Single swaps in a nanobody modelled against a Roseobacteraceae globin

The target is a globin domain-containing protein from Roseobacteraceae, and the sequence used may represent one domain of it. The site is a largely helical surface that includes a short loop and mixes acidic side chains with small polar, nonpolar and a few basic ones. The binder is a nanobody (VHH) of 113 residues. All structures and all reported effects come from computation rather than measurement.

Target sequence: MPSSHQIVAVRRSFLLASSRDDALVANFYGLLFSENPGLRAIFPQDMRGQHSKLKDMLQTALTSLHTPRALIAPLKALGARHQGYGARPEHYPVVASTLIATLREATGPLWTEETEDAWSAVLGFVAEHMIAGAKEAAAAA

Starting nanobody sequence: EVQLVESGGGVVQPGGSLRLSCVASRIDFRYVSMAWYRQTPGNQRDWLATIISRNNAFYADSVKGRFTVSRDNAKNTVYLQMNSLRPEDTALYYCRDLNRGYWGQGTLVTVSS

Predicted structure:
Amino acid sequence: MPSSHQIVAVRRSFLLASSRDDALVANFYGLLFSENPGLRAIFPQDMRGQHSKLKDMLQTALTSLHTPRALIAPLKALGARHQGYGARPEHYPVVASTLIATLREATGPLWTEETEDAWSAVLGFVAEHMIAGAKEAAAAA
Amino acid sequence: EVQLVESGGGVVQPGGSLRLSCVASRIDFRYVSMAWYRQTPGNQRDWLATIISRNNAFYADSVKGRFTVSRDNAKNTVYLQMNSLRPEDTALYYCRDLNRGYWGQGTLVTVSS
């Protein structure tokens, strides 16, 4: 479970990164696919709209972090859907690492080890429950 | 230019243990996510473990409970502790810098009686 201090740190750094870089989500997908070309097949052919969906999803998830237990069922459901798209457990830390790198670049010198650890904890929580949901869905099929 | 150098491979009997090291140069290791993969001839590289921070690690089901990934940021080093080794763990083991996509050269692990 991420700590309250970590939740504050990720919310503040996301707002900062978003305010400094209007292309934050586009940069994320660019980096993700350039470093991981095999992942392109998991995503829609038409990426129009995926950028706004990711940004909205991140804002909503970060707002809900104050009650992280309430996120577990939605995250498991999200993981089950992504398993249907071909996502595998190894992909989740790649996505998390790429998002962290993108936010770090957008934030620049204001990014600290504390901020890195906070994002790692939050995205680790997200990935853990998405992976668990994907496994539960595969076992039920 | 980023360089990743794996070491610690060797020959070990079934049930034995090895610890692999991957030393990174010319990167800010504080902000690097690292992963371990392995490969047998004629096959794709298989993901084993990823560490995104000292307390955030992910494992493939095939190695969960037997392998542990860890890091020492002061030494720019990531480790893979491999316990309860089996003949099917015989492979060339690679580390990878997930942030920049760099690969090491690999270190060979042979598990045989």

Residues are numbered sequentially along each chain, not by an antibody numbering scheme. On the target, the site takes in E35, the helical stretch from P89 to R104, the loop residues W111 and T112, and the helical stretch from E113 to K135. Each trial makes a swap in the nanobody and compares the result with the working design, which is the best design up to that point and initially the starting sequence.

Trial 1. S33N is predicted to render the binder far less potent at binding the target. In CDR1, S33 forms a hydrogen bond with target S97. Asparagine still rests against that serine but does not bond to it, and the bond from the binder's N99 to S97 disappears as well. Although both side chains are polar, the longer amide probably fits poorly in a space that suits a small hydroxyl. The starting sequence remains the working design.

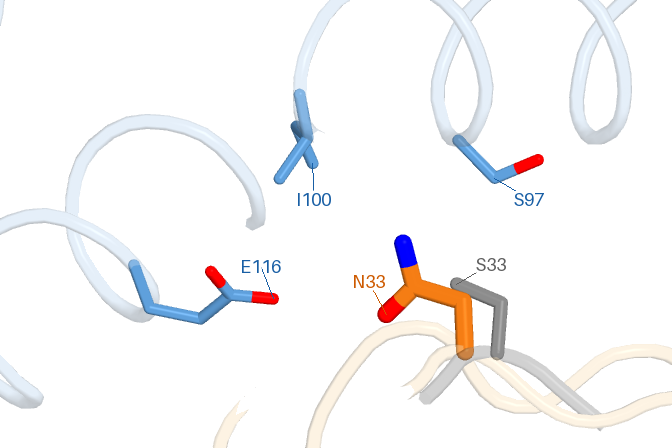
S33N beside target S97, I100 and E116, with the old side chain in gray, the new one in orange and target residues in blue. In every panel, a dashed line is a polar contact in that particular model; only those that persist from model to model count as bonds in the text.

Trial 2. With R100H introduced, the predicted affinity of the binder for the target rises. This CDR3 position lies at the margin of the interface, where arginine only grazes target E35 and histidine does the same. The swap replaces a long, positively charged side chain with a shorter, mostly neutral ring, but the contacts do not explain the gain. R100H enters the working design.

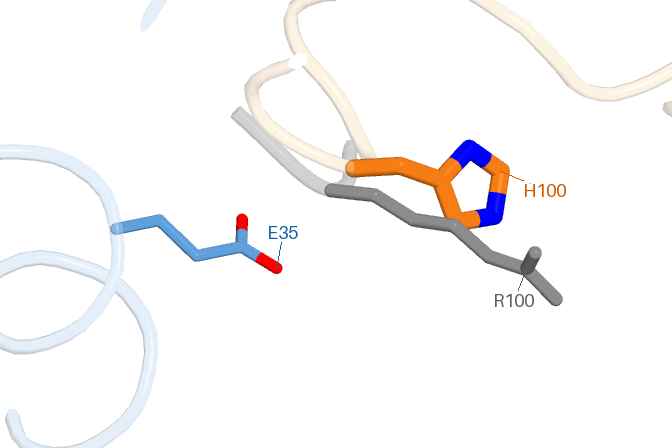
R100H shown with target E35.

Trial 3. After Y31F, the binder is expected to bind as before. Y31, in CDR1, lies against target R104, W111, E113 and E116, and its backbone forms a hydrogen bond with R104. Phenylalanine preserves all of this and also meets T112. Elsewhere, the binder's N56 and F58 pick up contact with target S120 and G124, respectively. The ring appears to do the work here, with little contribution from the tyrosine hydroxyl. Y31 is retained.

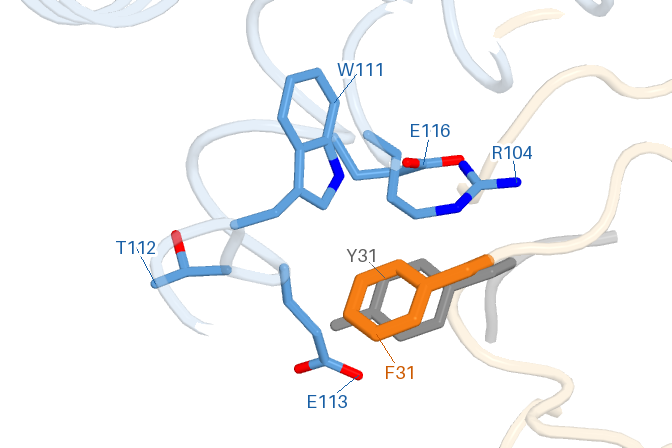
Y31F among target R104, W111, T112, E113 and E116.

Trial 4. Swap in T50N and the binder is expected to end up much weaker. T50, in CDR2, sits against target P93. With asparagine, the model yields no reliable placement of the nanobody on the target, so the new contacts cannot be described. One possible cause is that a longer, more polar side chain is hard to accommodate against a proline ring, which offers it no hydrogen-bonding partner. The swap is dropped.

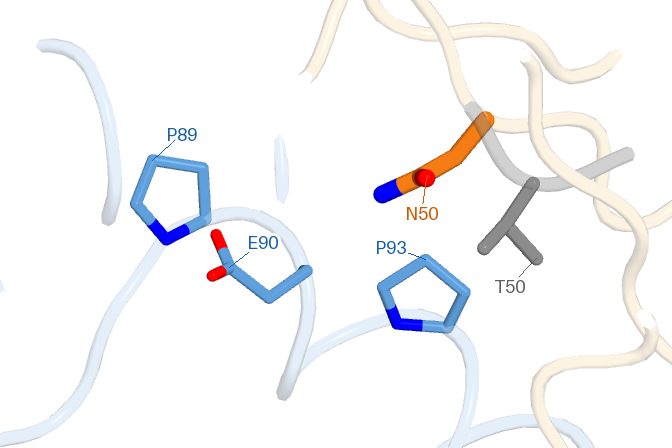
T50N shown with target P89, E90 and P93.

Trial 5. N56T renders the binder more potent in the prediction. N56, in CDR2, forms hydrogen bonds with the backbone and side chain of target S120. Threonine keeps the backbone bond and trades the other for close packing against the serine, while the binder's R54 regains a salt bridge to target D117 that is also seen in the starting model. A compact side chain with both a hydroxyl and a methyl group plausibly suits this helix face, since it can bond and pack at short range. The working design now carries R100H/N56T.

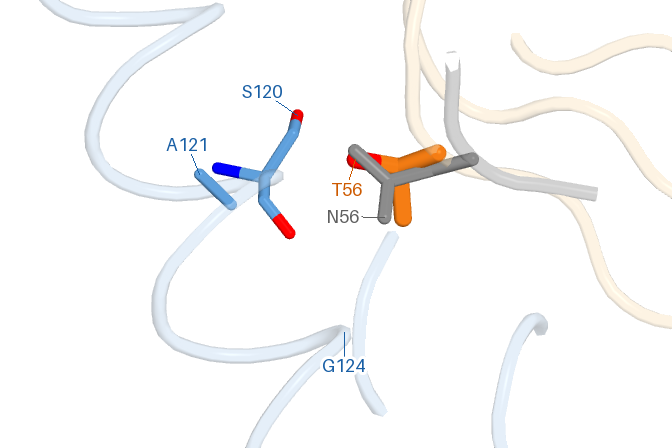
N56T beside target S120, A121 and G124.

Trial 6. With Y31F introduced again, now alongside T56, the computed affinity holds steady. Phenylalanine keeps the tyrosine's contacts with target R104, W111, E113 and E116, and adds contact with T112 and a backbone hydrogen bond to R104. The neighbouring binder residue R30 loses its salt bridge to target E113, with no evident net cost. As in trial 3, the hydroxyl seems dispensable, but removing it offers no advantage, and Y31 stays.

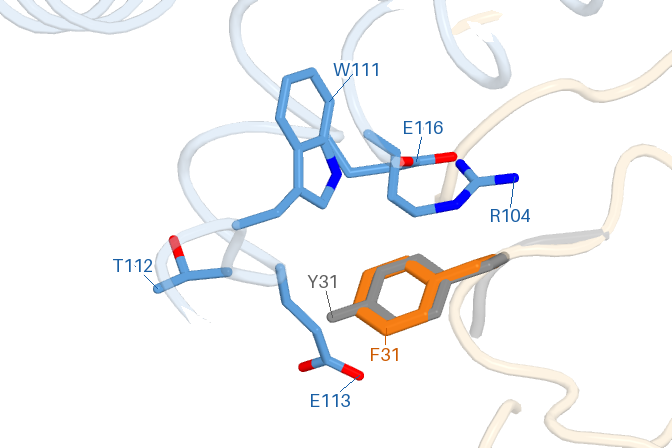
Y31F in the T56 background, with target R104, W111, T112, E113 and E116.

Trial 7. After R54Y, the binder is predicted to bind about as tightly as it did. R54, in CDR2, makes a salt bridge with target D117, whereas tyrosine has no consistent contact with the target. That the ion pair can go without a penalty suggests it adds little net stability, as is common when water competes for charged groups at a protein surface. The working design keeps R54.

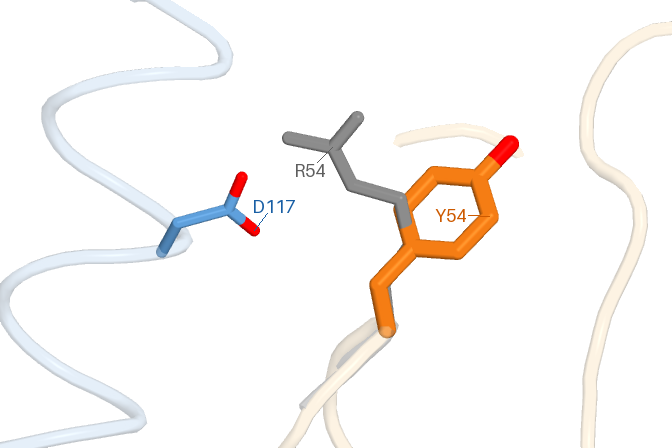
R54Y shown with target D117.

Trial 8. Swap in S53E and the binder ends up far weaker in the model. S53, in CDR2, only brushes target D117 and S120. Glutamate reaches further, forming a salt bridge with R104 and a backbone hydrogen bond with S120, but it also presses against the negatively charged E116. In CDR1, R30 loses both its packing and its salt bridge with target E113, and Y31 loses contact with target W111. Charge repulsion and added bulk probably outweigh the new bonds and unsettle the adjacent loop. The swap is not kept.

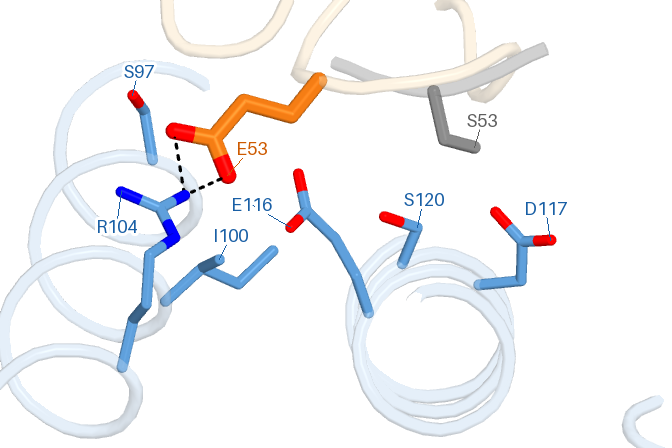
S53E among target S97, I100, R104, E116, D117 and S120.

Trial 9. F58S is predicted to render the binder far less potent. The ring of F58, in CDR2, spans a nonpolar patch formed by target P93, A127 and I131. Serine retains only a glancing contact with P93. The likely cause is lost hydrophobic burial, because a small polar side chain leaves most of this patch uncovered. F58 remains in place.

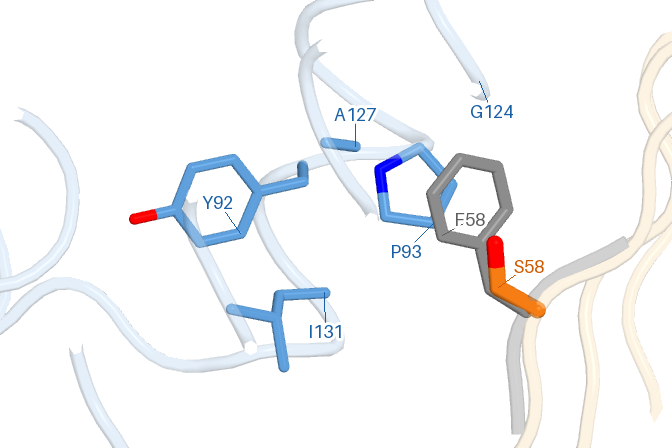
F58S facing target Y92, P93, G124, A127 and I131.

Trial 10. With T56Y introduced, the modelled affinity falls. Tyrosine lies along target S120, A121 and G124, covering more of the helix than threonine does, but it gives up the hydrogen bond to the S120 backbone. Both asparagine and threonine make that bond, which suggests that a short polar side chain is worth more here than broad contact from a ring. The working design keeps T56.

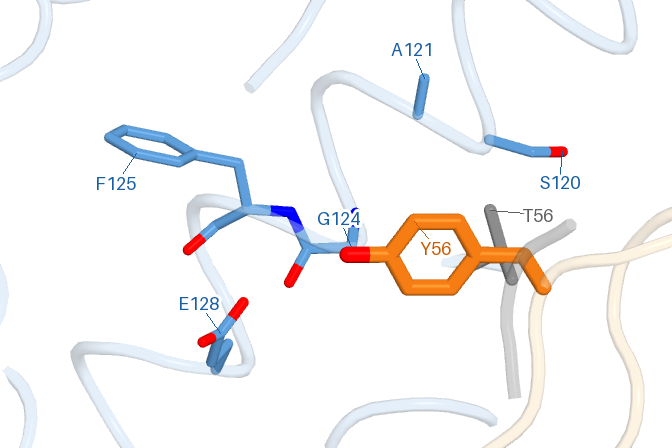
T56Y alongside target S120, A121, G124, F125 and E128.

Trial 11. After H100N, the binder is expected to bind with unchanged strength. Neither histidine nor asparagine holds a lasting contact with the target from this CDR3 position. The binder's F58 slips out of contact with target I131, without apparent consequence. Since the two residues perform alike, the gain in trial 2 may owe more to removing arginine than to anything specific about histidine. H100 is retained.

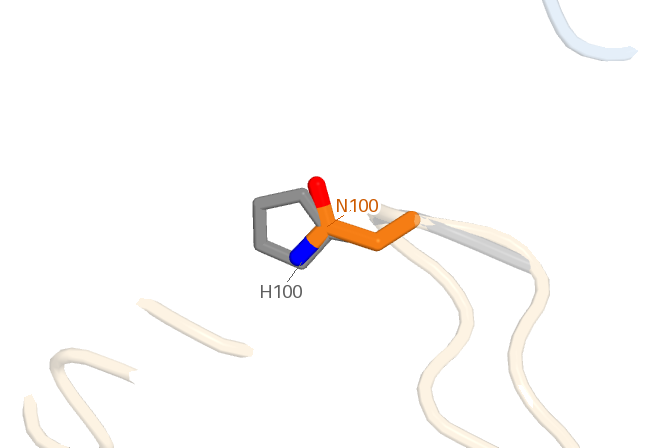
H100N, with no target residue near enough to be drawn.

Trial 12. Swap in S53D and the binder is predicted to end up weaker. Where serine makes only light contact, aspartate sits against target S120 and forms a hydrogen bond with it, but brings its negative charge close to target D117. The binder's Y31 loses contact with E113, and its I52 loses contact with S120. The penalty is smaller than with glutamate, yet the pattern is similar: an acid beside the target's acidic residues appears to cost more than its new bonds return. The swap is discarded.

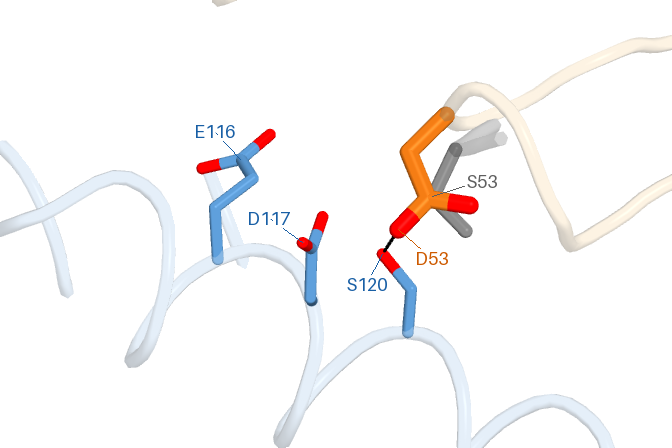
S53D beside target E116, D117 and S120.

Trial 13. F58T renders the binder less potent, according to the model. Threonine still lies against target P93 but cannot reach A127 or I131 as phenylalanine does. The loss is milder than with serine in trial 9, perhaps because the extra methyl group preserves some nonpolar contact with the proline. Together, the two swaps point to a need for a large hydrophobic side chain, and F58 stays.

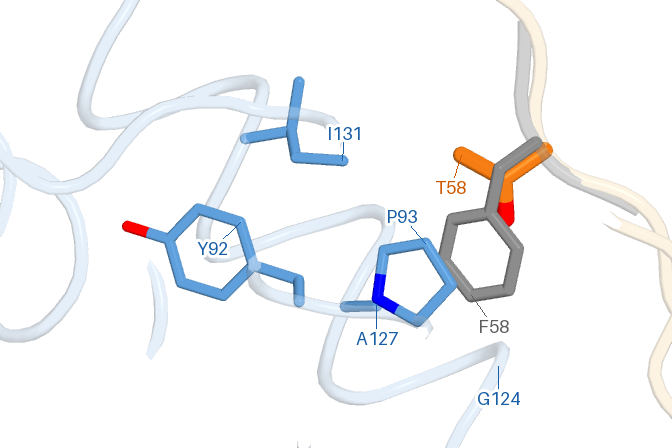
F58T facing target Y92, P93, G124, A127 and I131.

Trial 14. With S33R introduced, the predicted affinity falls sharply. Arginine forms a salt bridge with target E35 and lies against S97, but the serine's hydrogen bond to S97 is gone, as is that from the binder's N99. In CDR1, R30 also loses its salt bridge to target E113, and Y31 its contact with the same residue. As with asparagine, a larger side chain seems to disrupt the close fit around S97, and a new ion pair does not compensate. S33 is retained.

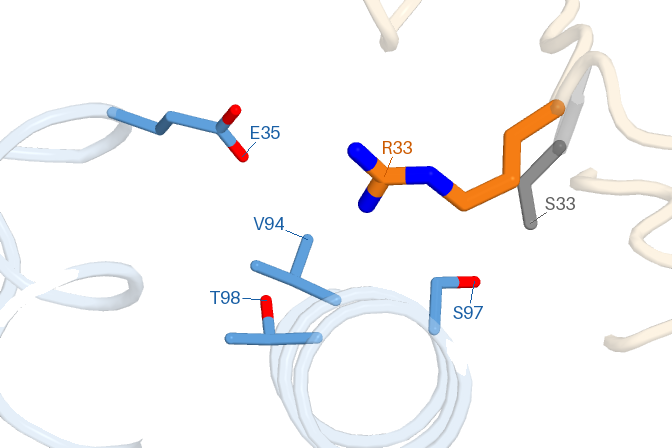
S33R shown with target E35, V94, S97 and T98.

Trial 15. After S53G, the binder is predicted to bind more tightly. The serine's faint contacts with target D117 and S120 give way to a hydrogen bond from the glycine backbone to S120. Contacts around target E113 also rearrange: the binder's Y31 bonds to its backbone, R54 lies against it, and framework residue N73 forms a hydrogen bond with it. Meanwhile, R30 loses its salt bridge to E113, and F58 its contact with target I131. Removing the side chain probably lets CDR2 settle closer to the helix, consistent with the poorer results for the larger, acidic residues. S53G joins the working design.

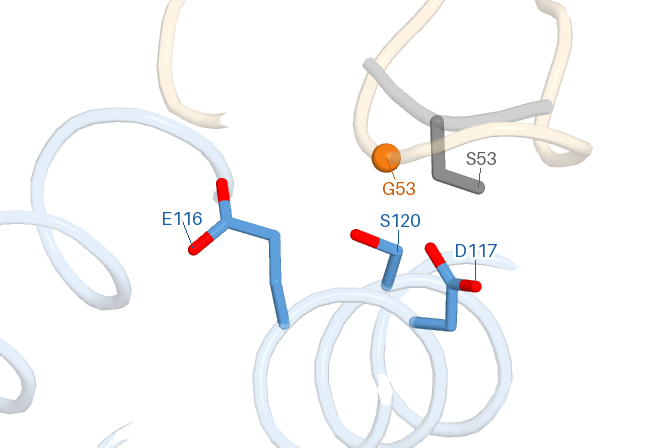
S53G beside target E116, D117 and S120.

Trial 16. Swap in T50S and the binder is expected to bind just like the working design. Serine rests against target P93 as threonine does, so the methyl group seems unnecessary, and the contrast with asparagine suggests that the position needs to stay small. The hydrogen bonds from the binder's S33 and N99 to target S97 are lost, as is the salt bridge from R54 to target E113. This implies that the large penalties at position 33 reflect crowding more than the loss of those hydrogen bonds alone. T50 is retained.

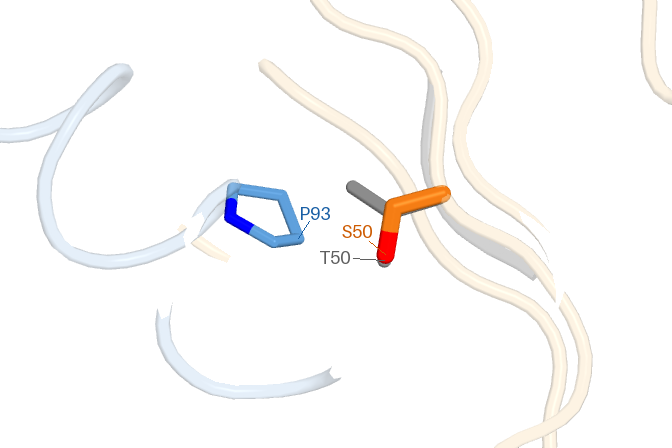
T50S shown with target P93.

The best design overall carries S53G/N56T/R100H. It is predicted to bind far better than the starting nanobody, and its interface is modelled with confidence.

Final nanobody sequence: EVQLVESGGGVVQPGGSLRLSCVASRIDFRYVSMAWYRQTPGNQRDWLATIIGRNTAFYADSVKGRFTVSRDNAKNTVYLQMNSLRPEDTALYYCRDLNHGYWGQGTLVTVSS

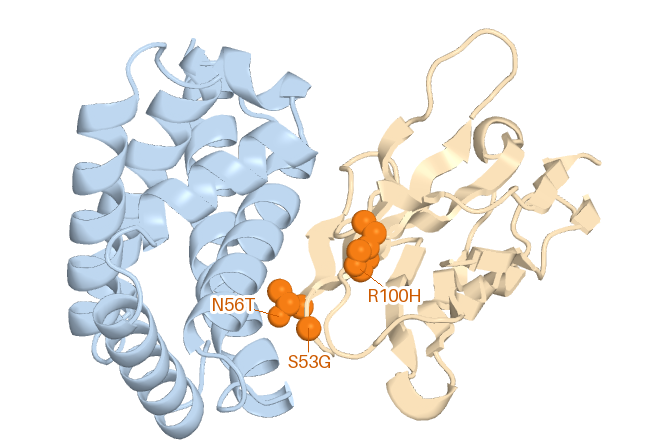
The whole final complex, with the target in pale blue, the binder in pale orange and the side chains that differ from the start as orange spheres.

Against this target, the predictions favor a large hydrophobic residue at binder position 58, with phenylalanine covering target P93 and A127, surrounded by small residues that allow a close approach. These are serine at 33 facing target S97, threonine or serine at 50 against P93, and glycine at 53 and threonine at 56, both hydrogen bonded to S120. An aromatic ring at 31 lies across the target surface around R104, W111 and E116. Tyrosine and phenylalanine serve equally there, although no other type is tested. Framework W47 against target P89 and E90, and D61 paired with target K135, also belong to the modelled interface but are not varied.

The predictions disfavor larger side chains at 33 and 50, acids at 53 beside target E116 and D117, a bulky ring at 56 and small polar residues at 58. Position 54 tolerates tyrosine in place of arginine, and position 100 does better with histidine or asparagine than with arginine, despite making little contact. Although the site is rich in acidic residues, individual salt bridges are a poor guide to predicted affinity: some are lost at no cost, and new ones do not rescue a side chain that fits badly.